Target, a BON domain-containing protein from Chloroflexota: MMARGAGPAVEAGIERYEIRIKGLLDERWAGHFEGLDIVHERAGTTRLAGPLADQAALYGVLNRLRDLGITLVSVRTIPADGGQS

Starting antibody Fv: VH: DVQLQESGPSLVKPSQTLSLTCSVTGDSNSKDPFSWIRKFPGNRLEYMGYVLYTGKTYYNPSLKSRISITRDTSKNQYYLDLNSVTTEDTATYYCANDLDGYWGQGTLVTVSA VL: DIVLTQSPATLSVTPGNSVSLSCRASQSVSGMLHWYQQKSHESPRLLIKAAKERMSGIPSRFSGSGSGTDFTLSINSVETEDFGMYFCQQGFQSPSTFGGGTKLEIK

Co-folded model of the target and the binder:
Amino acid sequence: MMARGAGPAVEAGIERYEIRIKGLLDERWAGHFEGLDIVHERAGTTRLAGPLADQAALYGVLNRLRDLGITLVSVRTIPADGGQS
Amino acid sequence: DVQLQESGPSLVKPSQTLSLTCSVTGDSNSKDPFSWIRKFPGNRLEYMGYVLYTGKTYYNPSLKSRISITRDTSKNQYYLDLNSVTTEDTATYYCANDLDGYWGQGTLVTVSA
Amino acid sequence: DIVLTQSPATLSVTPGNSVSLSCRASQSVSGMLHWYQQKSHESPRLLIKAAKERMSGIPSRFSGSGSGTDFTLSINSVETEDFGMYFCQQGFQSPSTFGGGTKLEIK
């Protein structure tokens, strides 16, 4: 079992995600997408970003986007704080 | 179940401020946004604005300089202030969480000299 | 603002017949188009959320379809309690906007 040599550990099972969609999604929807931050971008896309408890929460967000007919542009994980600070 | 009820004056004079209260009862989601929506004579609906659970607000640009939406979370109440009203602000005013289909009964406000 | 154009403005129907109501958006709203019924002296009643999702308690004769800019509310075998105003609303982009309505009336 490797010891952690950096600062405070990220909670197990919580990862940060960036989900980009087409269009300028109204910010009031944040509560229906697990509380992700909604940021409008100049290209006419919207970035949904923030922590999700687990993979089930991620697929829940993606399923809601699909059910709402929203065009998905990209999905990526943002690494835990082992790679940048 | 969530119930919303609007209250306030039914008659307001031009140039005054229209002030309405929305009282929310029942088990609302803690992250529910609350909106003000009005219906003009002739069945035109206009979305006025909302407040998020974070306290952040959005106002329709058509009303931006005249509208204020505030809240008192301890009373579970939401407020609309619309400044400098004219007869064209005569409408039925609703508070709502329209994303989830919860609307108040509506209150008719007439703006008349 | 995204303009929603509802047609027809008035739809006269004999109970038992089926009808379709149209809502057209000036730009894509994805699937985030909602349908309301409003009878005289009542608040709007959400029928269909997100183009296709019938709300709990709404009779199965109501259905929604469409995506992007063209949306339809269908009512199979219209009943007398269905007469009234019908509005579409886009909830995708601020400000949220509403259509001008379709009045469903007895023929």

The site spans target Lys22 on a strand, the loop from Gly23 to Asp26, and helical Glu27, Arg28, Trp29, Gly31 and His32. It extends to helical Asp67 and Leu68 and to loop residues Glu34, Gly35, Gly69 and Ile70. Antibody residues carry HC (heavy chain) or LC (light chain) and are numbered sequentially along each chain; unprefixed residues belong to the target.

All structures and binding outcomes are computed predictions, not measurements. Each mutant carries one replacement and is compared with the template, the best design up to that point.

## Mutant 1: LC position 94

This mutant has leucine in place of LC Ser94, a CDR-L3 residue that hydrogen bonds to Asp26. Predicted affinity for the target worsens. Leucine rests against Asp26 without bonding to it, and HC Tyr50 loses its packing there. The carboxylate probably prefers a hydroxyl partner to a hydrocarbon.

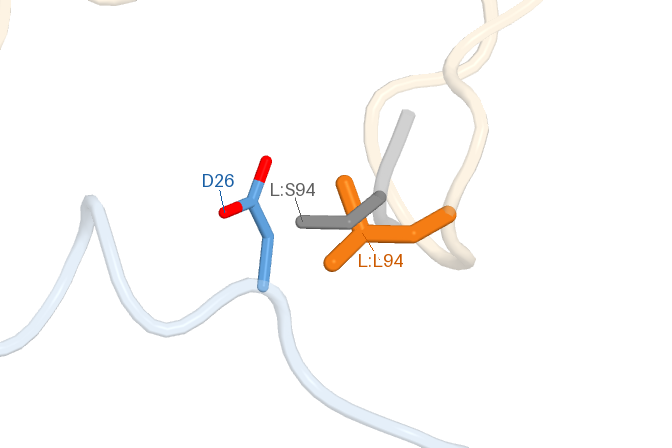
Leucine in place of LC Ser94 beside Asp26, with the old side chain gray, the new one orange and the target blue. Throughout, dashed lines are the polar contacts of just the one model drawn; the text counts only contacts that most of the models share.

## Mutant 2: HC position 100

Glutamate goes in place of HC Asp100, which grazes His32 from CDR-H3. The replacement is predicted to be neutral for binding. The longer acid forms a hydrogen bond to His32, but this apparently adds little, and the template stands.

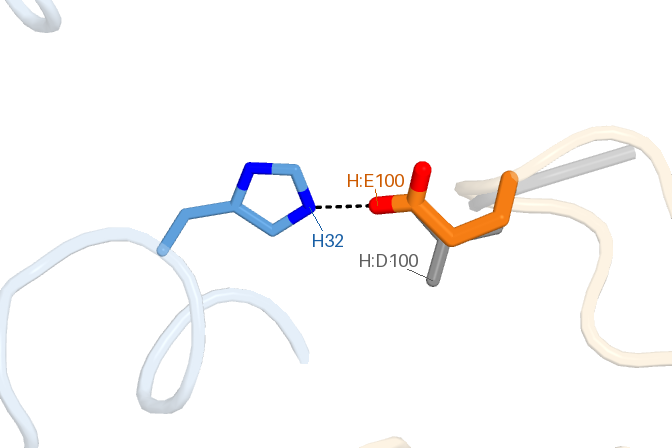
Glutamate in place of HC Asp100, shown with His32.

## Mutant 3: HC position 52

Asparagine is introduced in place of HC Leu52, which lies against Arg28 from CDR-H2. All told, this mutant is expected to bind more weakly. Asparagine makes no lasting target contact, and HC Tyr50 loses its packing with Asp26. A polar amide seems a poor substitute for leucine's nonpolar surface alongside the arginine.

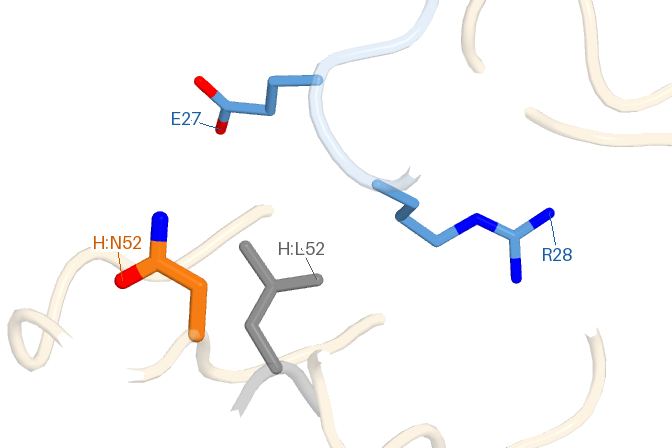
Asparagine in place of HC Leu52, shown with Glu27 and Arg28.

## Mutant 4: LC position 91

This mutant carries leucine in place of LC Gly91, whose backbone in CDR-L3 hydrogen bonds to Trp29. Modelled in complex with the target, it appears to be a far stronger binder. The backbone bond survives, and the new side chain presses against Trp29. Leucine plausibly fills space that glycine leaves empty, and it may also stiffen the loop. This mutant becomes the template.

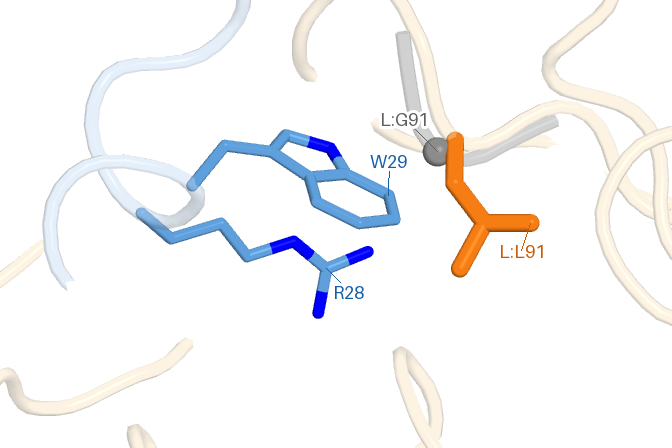
Leucine in place of LC Gly91, shown with Arg28 and Trp29.

## Mutant 5: LC position 94

Leucine in place of LC Ser94, the hydrogen-bond partner of Asp26, is now built into the new template. The mutant is the weaker predicted binder of the two. Leucine again offers Asp26 only packing, while HC Tyr50 leaves Asp26 and hydrogen bonds to Glu27 instead. The loss in both backgrounds suggests that Asp26 needs its polar partners.

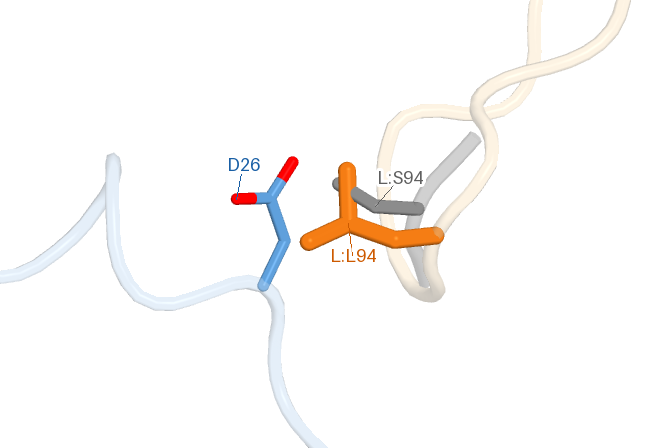
Leucine in place of LC Ser94, shown with Asp26.

## Mutant 6: LC position 91

Phenylalanine goes in place of LC Leu91, which meets Trp29 through both its side chain and a backbone hydrogen bond. With this replacement, predicted binding is far weaker than for the template. The ring still contacts Trp29, but the hydrogen bond disappears. There seems to be room for leucine, whereas a larger, rigid ring may push the backbone out of position.

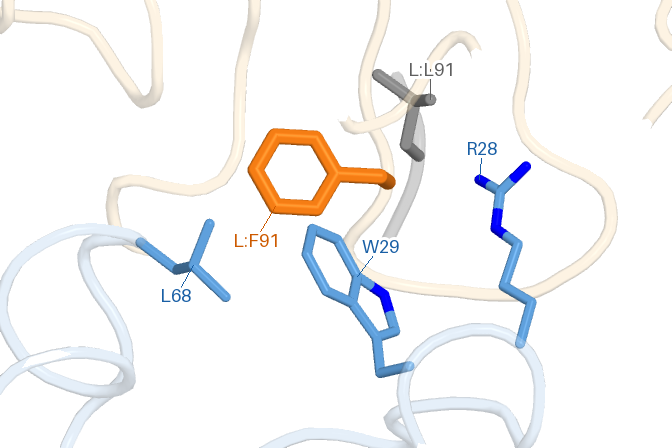
Phenylalanine in place of LC Leu91, shown with Arg28, Trp29 and Leu68.

## Mutant 7: LC position 32

This mutant has tyrosine in place of LC Met32, which reaches from CDR-L1 into a hydrophobic patch of Leu25, Trp29, Leu68 and Ile70. Predicted affinity falls sharply. Tyrosine touches the same residues, so the contacts alone do not explain the loss. Its bulky ring and polar hydroxyl may fit the patch poorly.

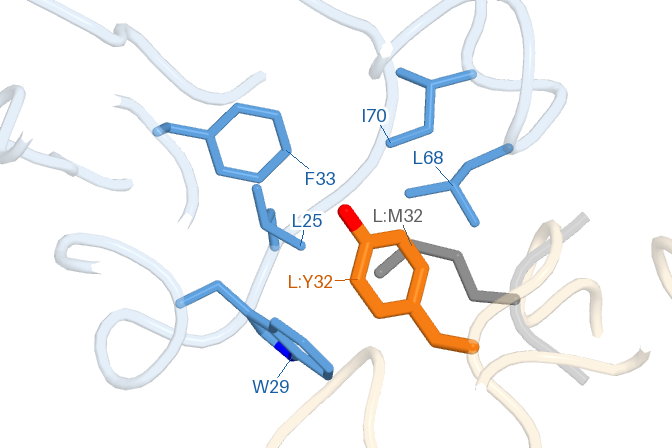
Tyrosine in place of LC Met32, shown with Leu25, Trp29, Phe33, Leu68 and Ile70.

## Mutant 8: HC position 56

Arginine is introduced in place of HC Lys56, a CDR-H2 residue that lies along Glu27 and forms a salt bridge with it. The exchange is computed to be neutral for binding. Arginine keeps both interactions, suggesting that either long, positive side chain serves. The template retains lysine.

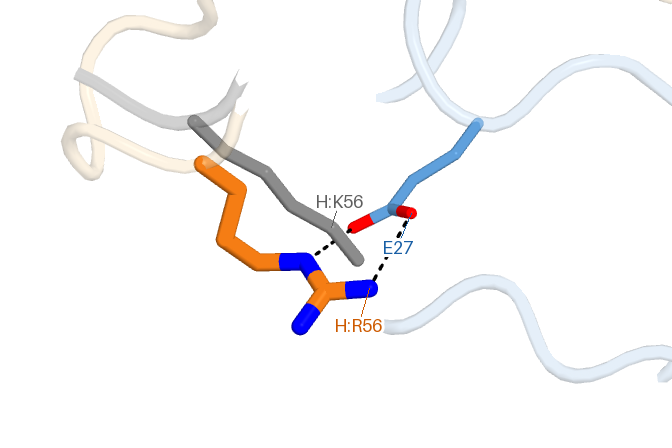
Arginine in place of HC Lys56, shown with Glu27.

## Mutant 9: LC position 32

Isoleucine goes in place of LC Met32, the residue nestled among Leu25, Trp29, Leu68 and Ile70. Overall, this mutant is predicted to bind more strongly. Isoleucine keeps Trp29, Leu68 and Ile70 but no longer reaches Leu25, and LC Leu91 loses its side-chain contact with Trp29. These losses do not account for the gain. A compact, branched side chain may settle into the patch more readily than flexible methionine or bulky tyrosine. This mutant becomes the template.

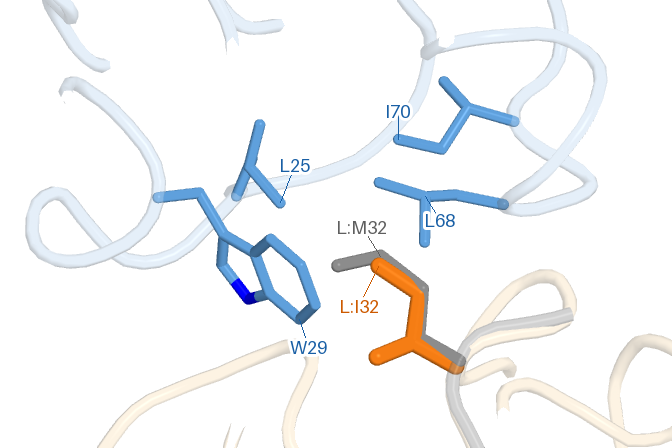
Isoleucine in place of LC Met32, shown with Leu25, Trp29, Leu68 and Ile70.

## Mutant 10: HC position 101

This mutant carries glutamate in place of HC Gly101, a CDR-H3 residue with no persistent target contact. In the modelled complex it seems no different as a binder. Glutamate also stays clear of the target. The salt bridge to Arg28 passes from HC Asp98 to HC Asp100, and LC Phe92 loses contact with Leu24. One acid may simply stand in for the other, and the replacement is not retained.

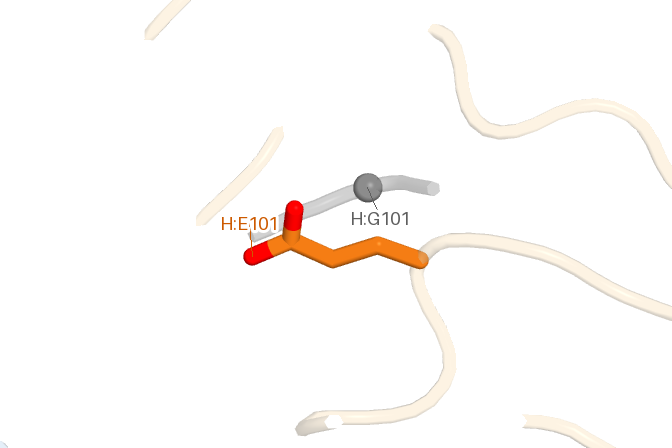
Glutamate in place of HC Gly101, with no target residue near enough to be drawn.

## Mutant 11: HC position 35

The template receives leucine in place of HC Ser35, which hydrogen bonds to Arg28 from CDR-H1. The mutant is predicted to be neither stronger nor weaker. Leucine only brushes Arg28, and LC Phe92 loses contact with Leu24. However, LC Ser96 gains a hydrogen bond to Arg28, and HC Tyr50 gains one to that residue's backbone. These may offset the losses; serine stays in the template.

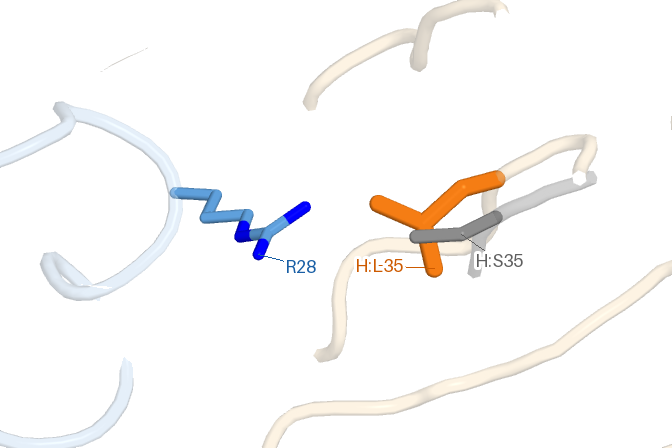
Leucine in place of HC Ser35, shown with Arg28.

## Mutant 12: HC position 31

Tyrosine goes in place of HC Lys31, a CDR-H1 residue in slight contact with Gly31, Glu34 and Gly35. With tyrosine present, computed binding is about the same as for the template. The ring merely skims target Gly31, so the position is probably too peripheral for added bulk to help. Lysine is kept.

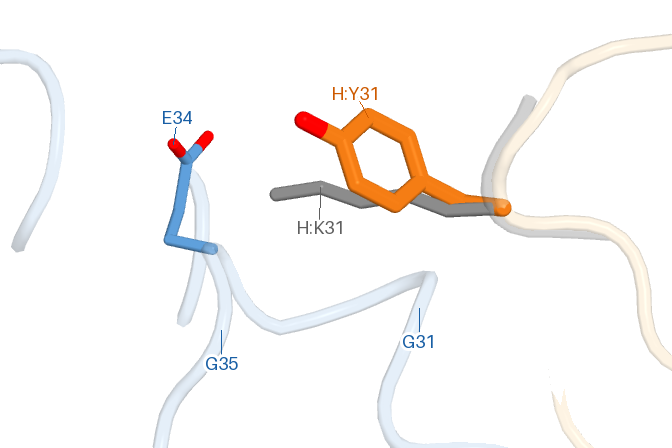
Tyrosine in place of HC Lys31, shown with target Gly31, Glu34 and Gly35.

## Mutant 13: HC position 100

This mutant has glycine in place of HC Asp100, which in the current template hydrogen bonds to His32. Predicted affinity is maintained. Glycine has no stable contact with the target, which suggests that the bond to His32 is dispensable. The template is unchanged.

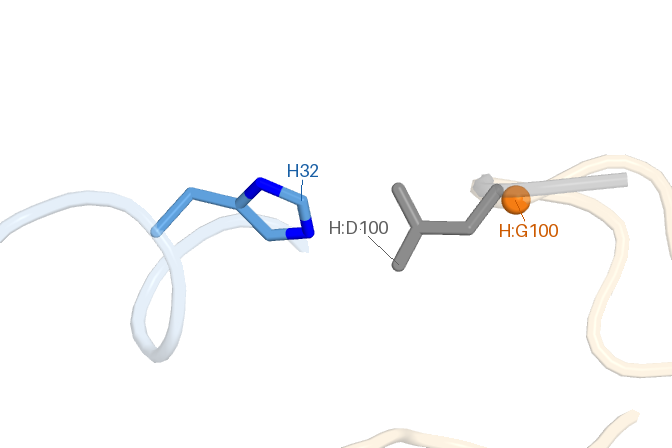
Glycine in place of HC Asp100, shown with His32.

## Mutant 14: HC position 100

Glutamate in place of HC Asp100 is tested again, now with the aspartate already hydrogen bonded to His32. The replacement is neutral for predicted binding. Glutamate preserves the bond but is not carried forward. Since either acid and glycine fare alike, this side chain appears to contribute little.

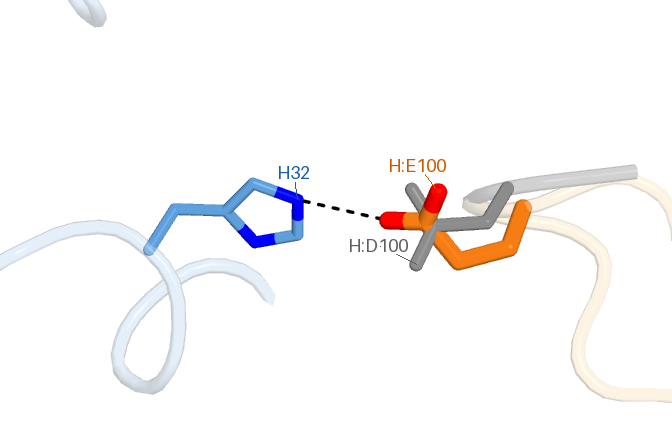
Glutamate in place of HC Asp100, shown with His32.

## Mutant 15: HC position 31

Glutamate is introduced in place of HC Lys31, at the fringe of Gly31, Glu34 and Gly35. On balance, this mutant is expected to bind no differently. Glutamate makes no sustained target contact. Tolerance of a charge reversal implies that the lysine gains little from nearby Glu34, and the template again stands.

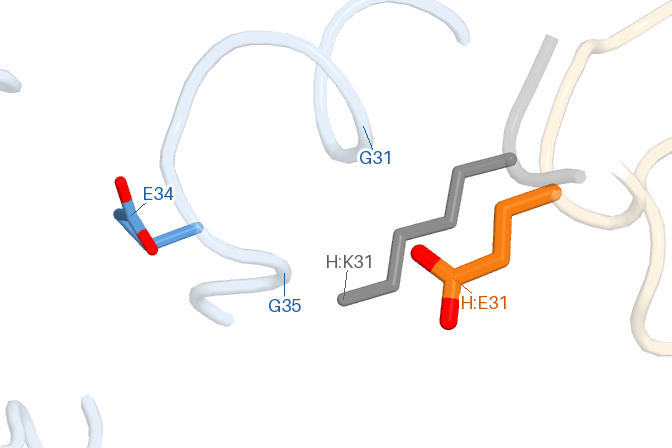
Glutamate in place of HC Lys31, shown with target Gly31, Glu34 and Gly35.

## Mutant 16: HC position 99

This mutant carries phenylalanine in place of HC Leu99, which lies against Arg28, Trp29 and His32 from CDR-H3. Modelled with the target, it appears to bind about as well as the template. The ring keeps the same partners, while HC Leu52 loses contact with Glu27. This position seems to accommodate an aromatic without benefiting from it, and leucine is retained.

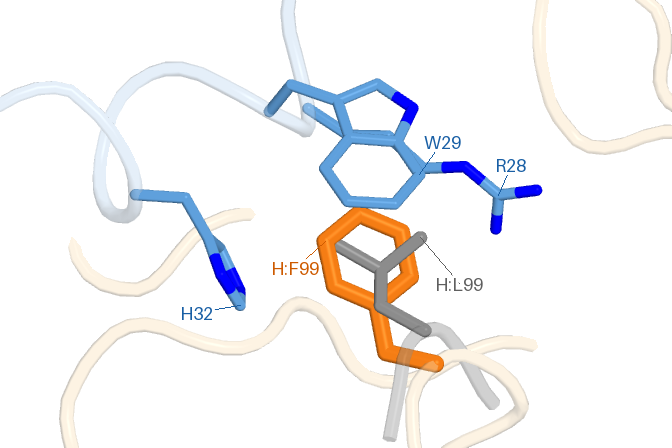
Phenylalanine in place of HC Leu99, shown with Arg28, Trp29 and His32.

## Final design and target preferences

The best design is mutant 9, with leucine in place of LC Gly91 and isoleucine in place of LC Met32. It is predicted to bind far more strongly than the starting Fv, and its interface is modelled with confidence.

Final sequence: VH: DVQLQESGPSLVKPSQTLSLTCSVTGDSNSKDPFSWIRKFPGNRLEYMGYVLYTGKTYYNPSLKSRISITRDTSKNQYYLDLNSVTTEDTATYYCANDLDGYWGQGTLVTVSA VL: DIVLTQSPATLSVTPGNSVSLSCRASQSVSGILHWYQQKSHESPRLLIKAAKERMSGIPSRFSGSGSGTDFTLSINSVETEDFGMYFCQQLFQSPSTFGGGTKLEIK

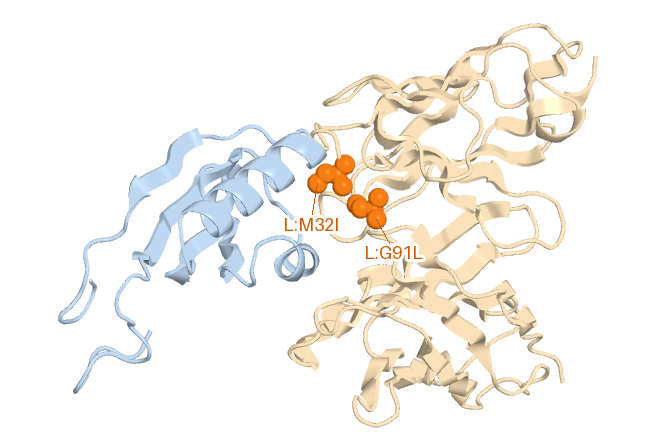
The whole final complex, with the target pale blue, the antibody pale orange and the side chains that differ from the start as orange spheres.

The predictions favor medium-sized aliphatic side chains around Trp29, Leu68 and Ile70: leucine at LC 91, with its backbone hydrogen bond to Trp29 intact, and isoleucine at LC 32. They also favor serine at LC 94 for Asp26 and nonpolar leucine at HC 52 beside Arg28. Lysine and arginine serve equally at HC 56 opposite Glu27, as do leucine and phenylalanine at HC 99.

In the final model, Arg28 is also held by HC Pro33, HC Tyr47, HC Tyr50 and HC Asp98, while LC Ser30, LC Gly31 and LC Phe92 engage the hydrophobic patch and target backbone. None of these is tested by replacement. HC positions 31, 35, 100 and 101 tolerate the replacements tried, without predicted gain. The changes to avoid, according to the models, are phenylalanine at LC 91 and tyrosine at LC 32 above all, followed by leucine at LC 94 and asparagine at HC 52.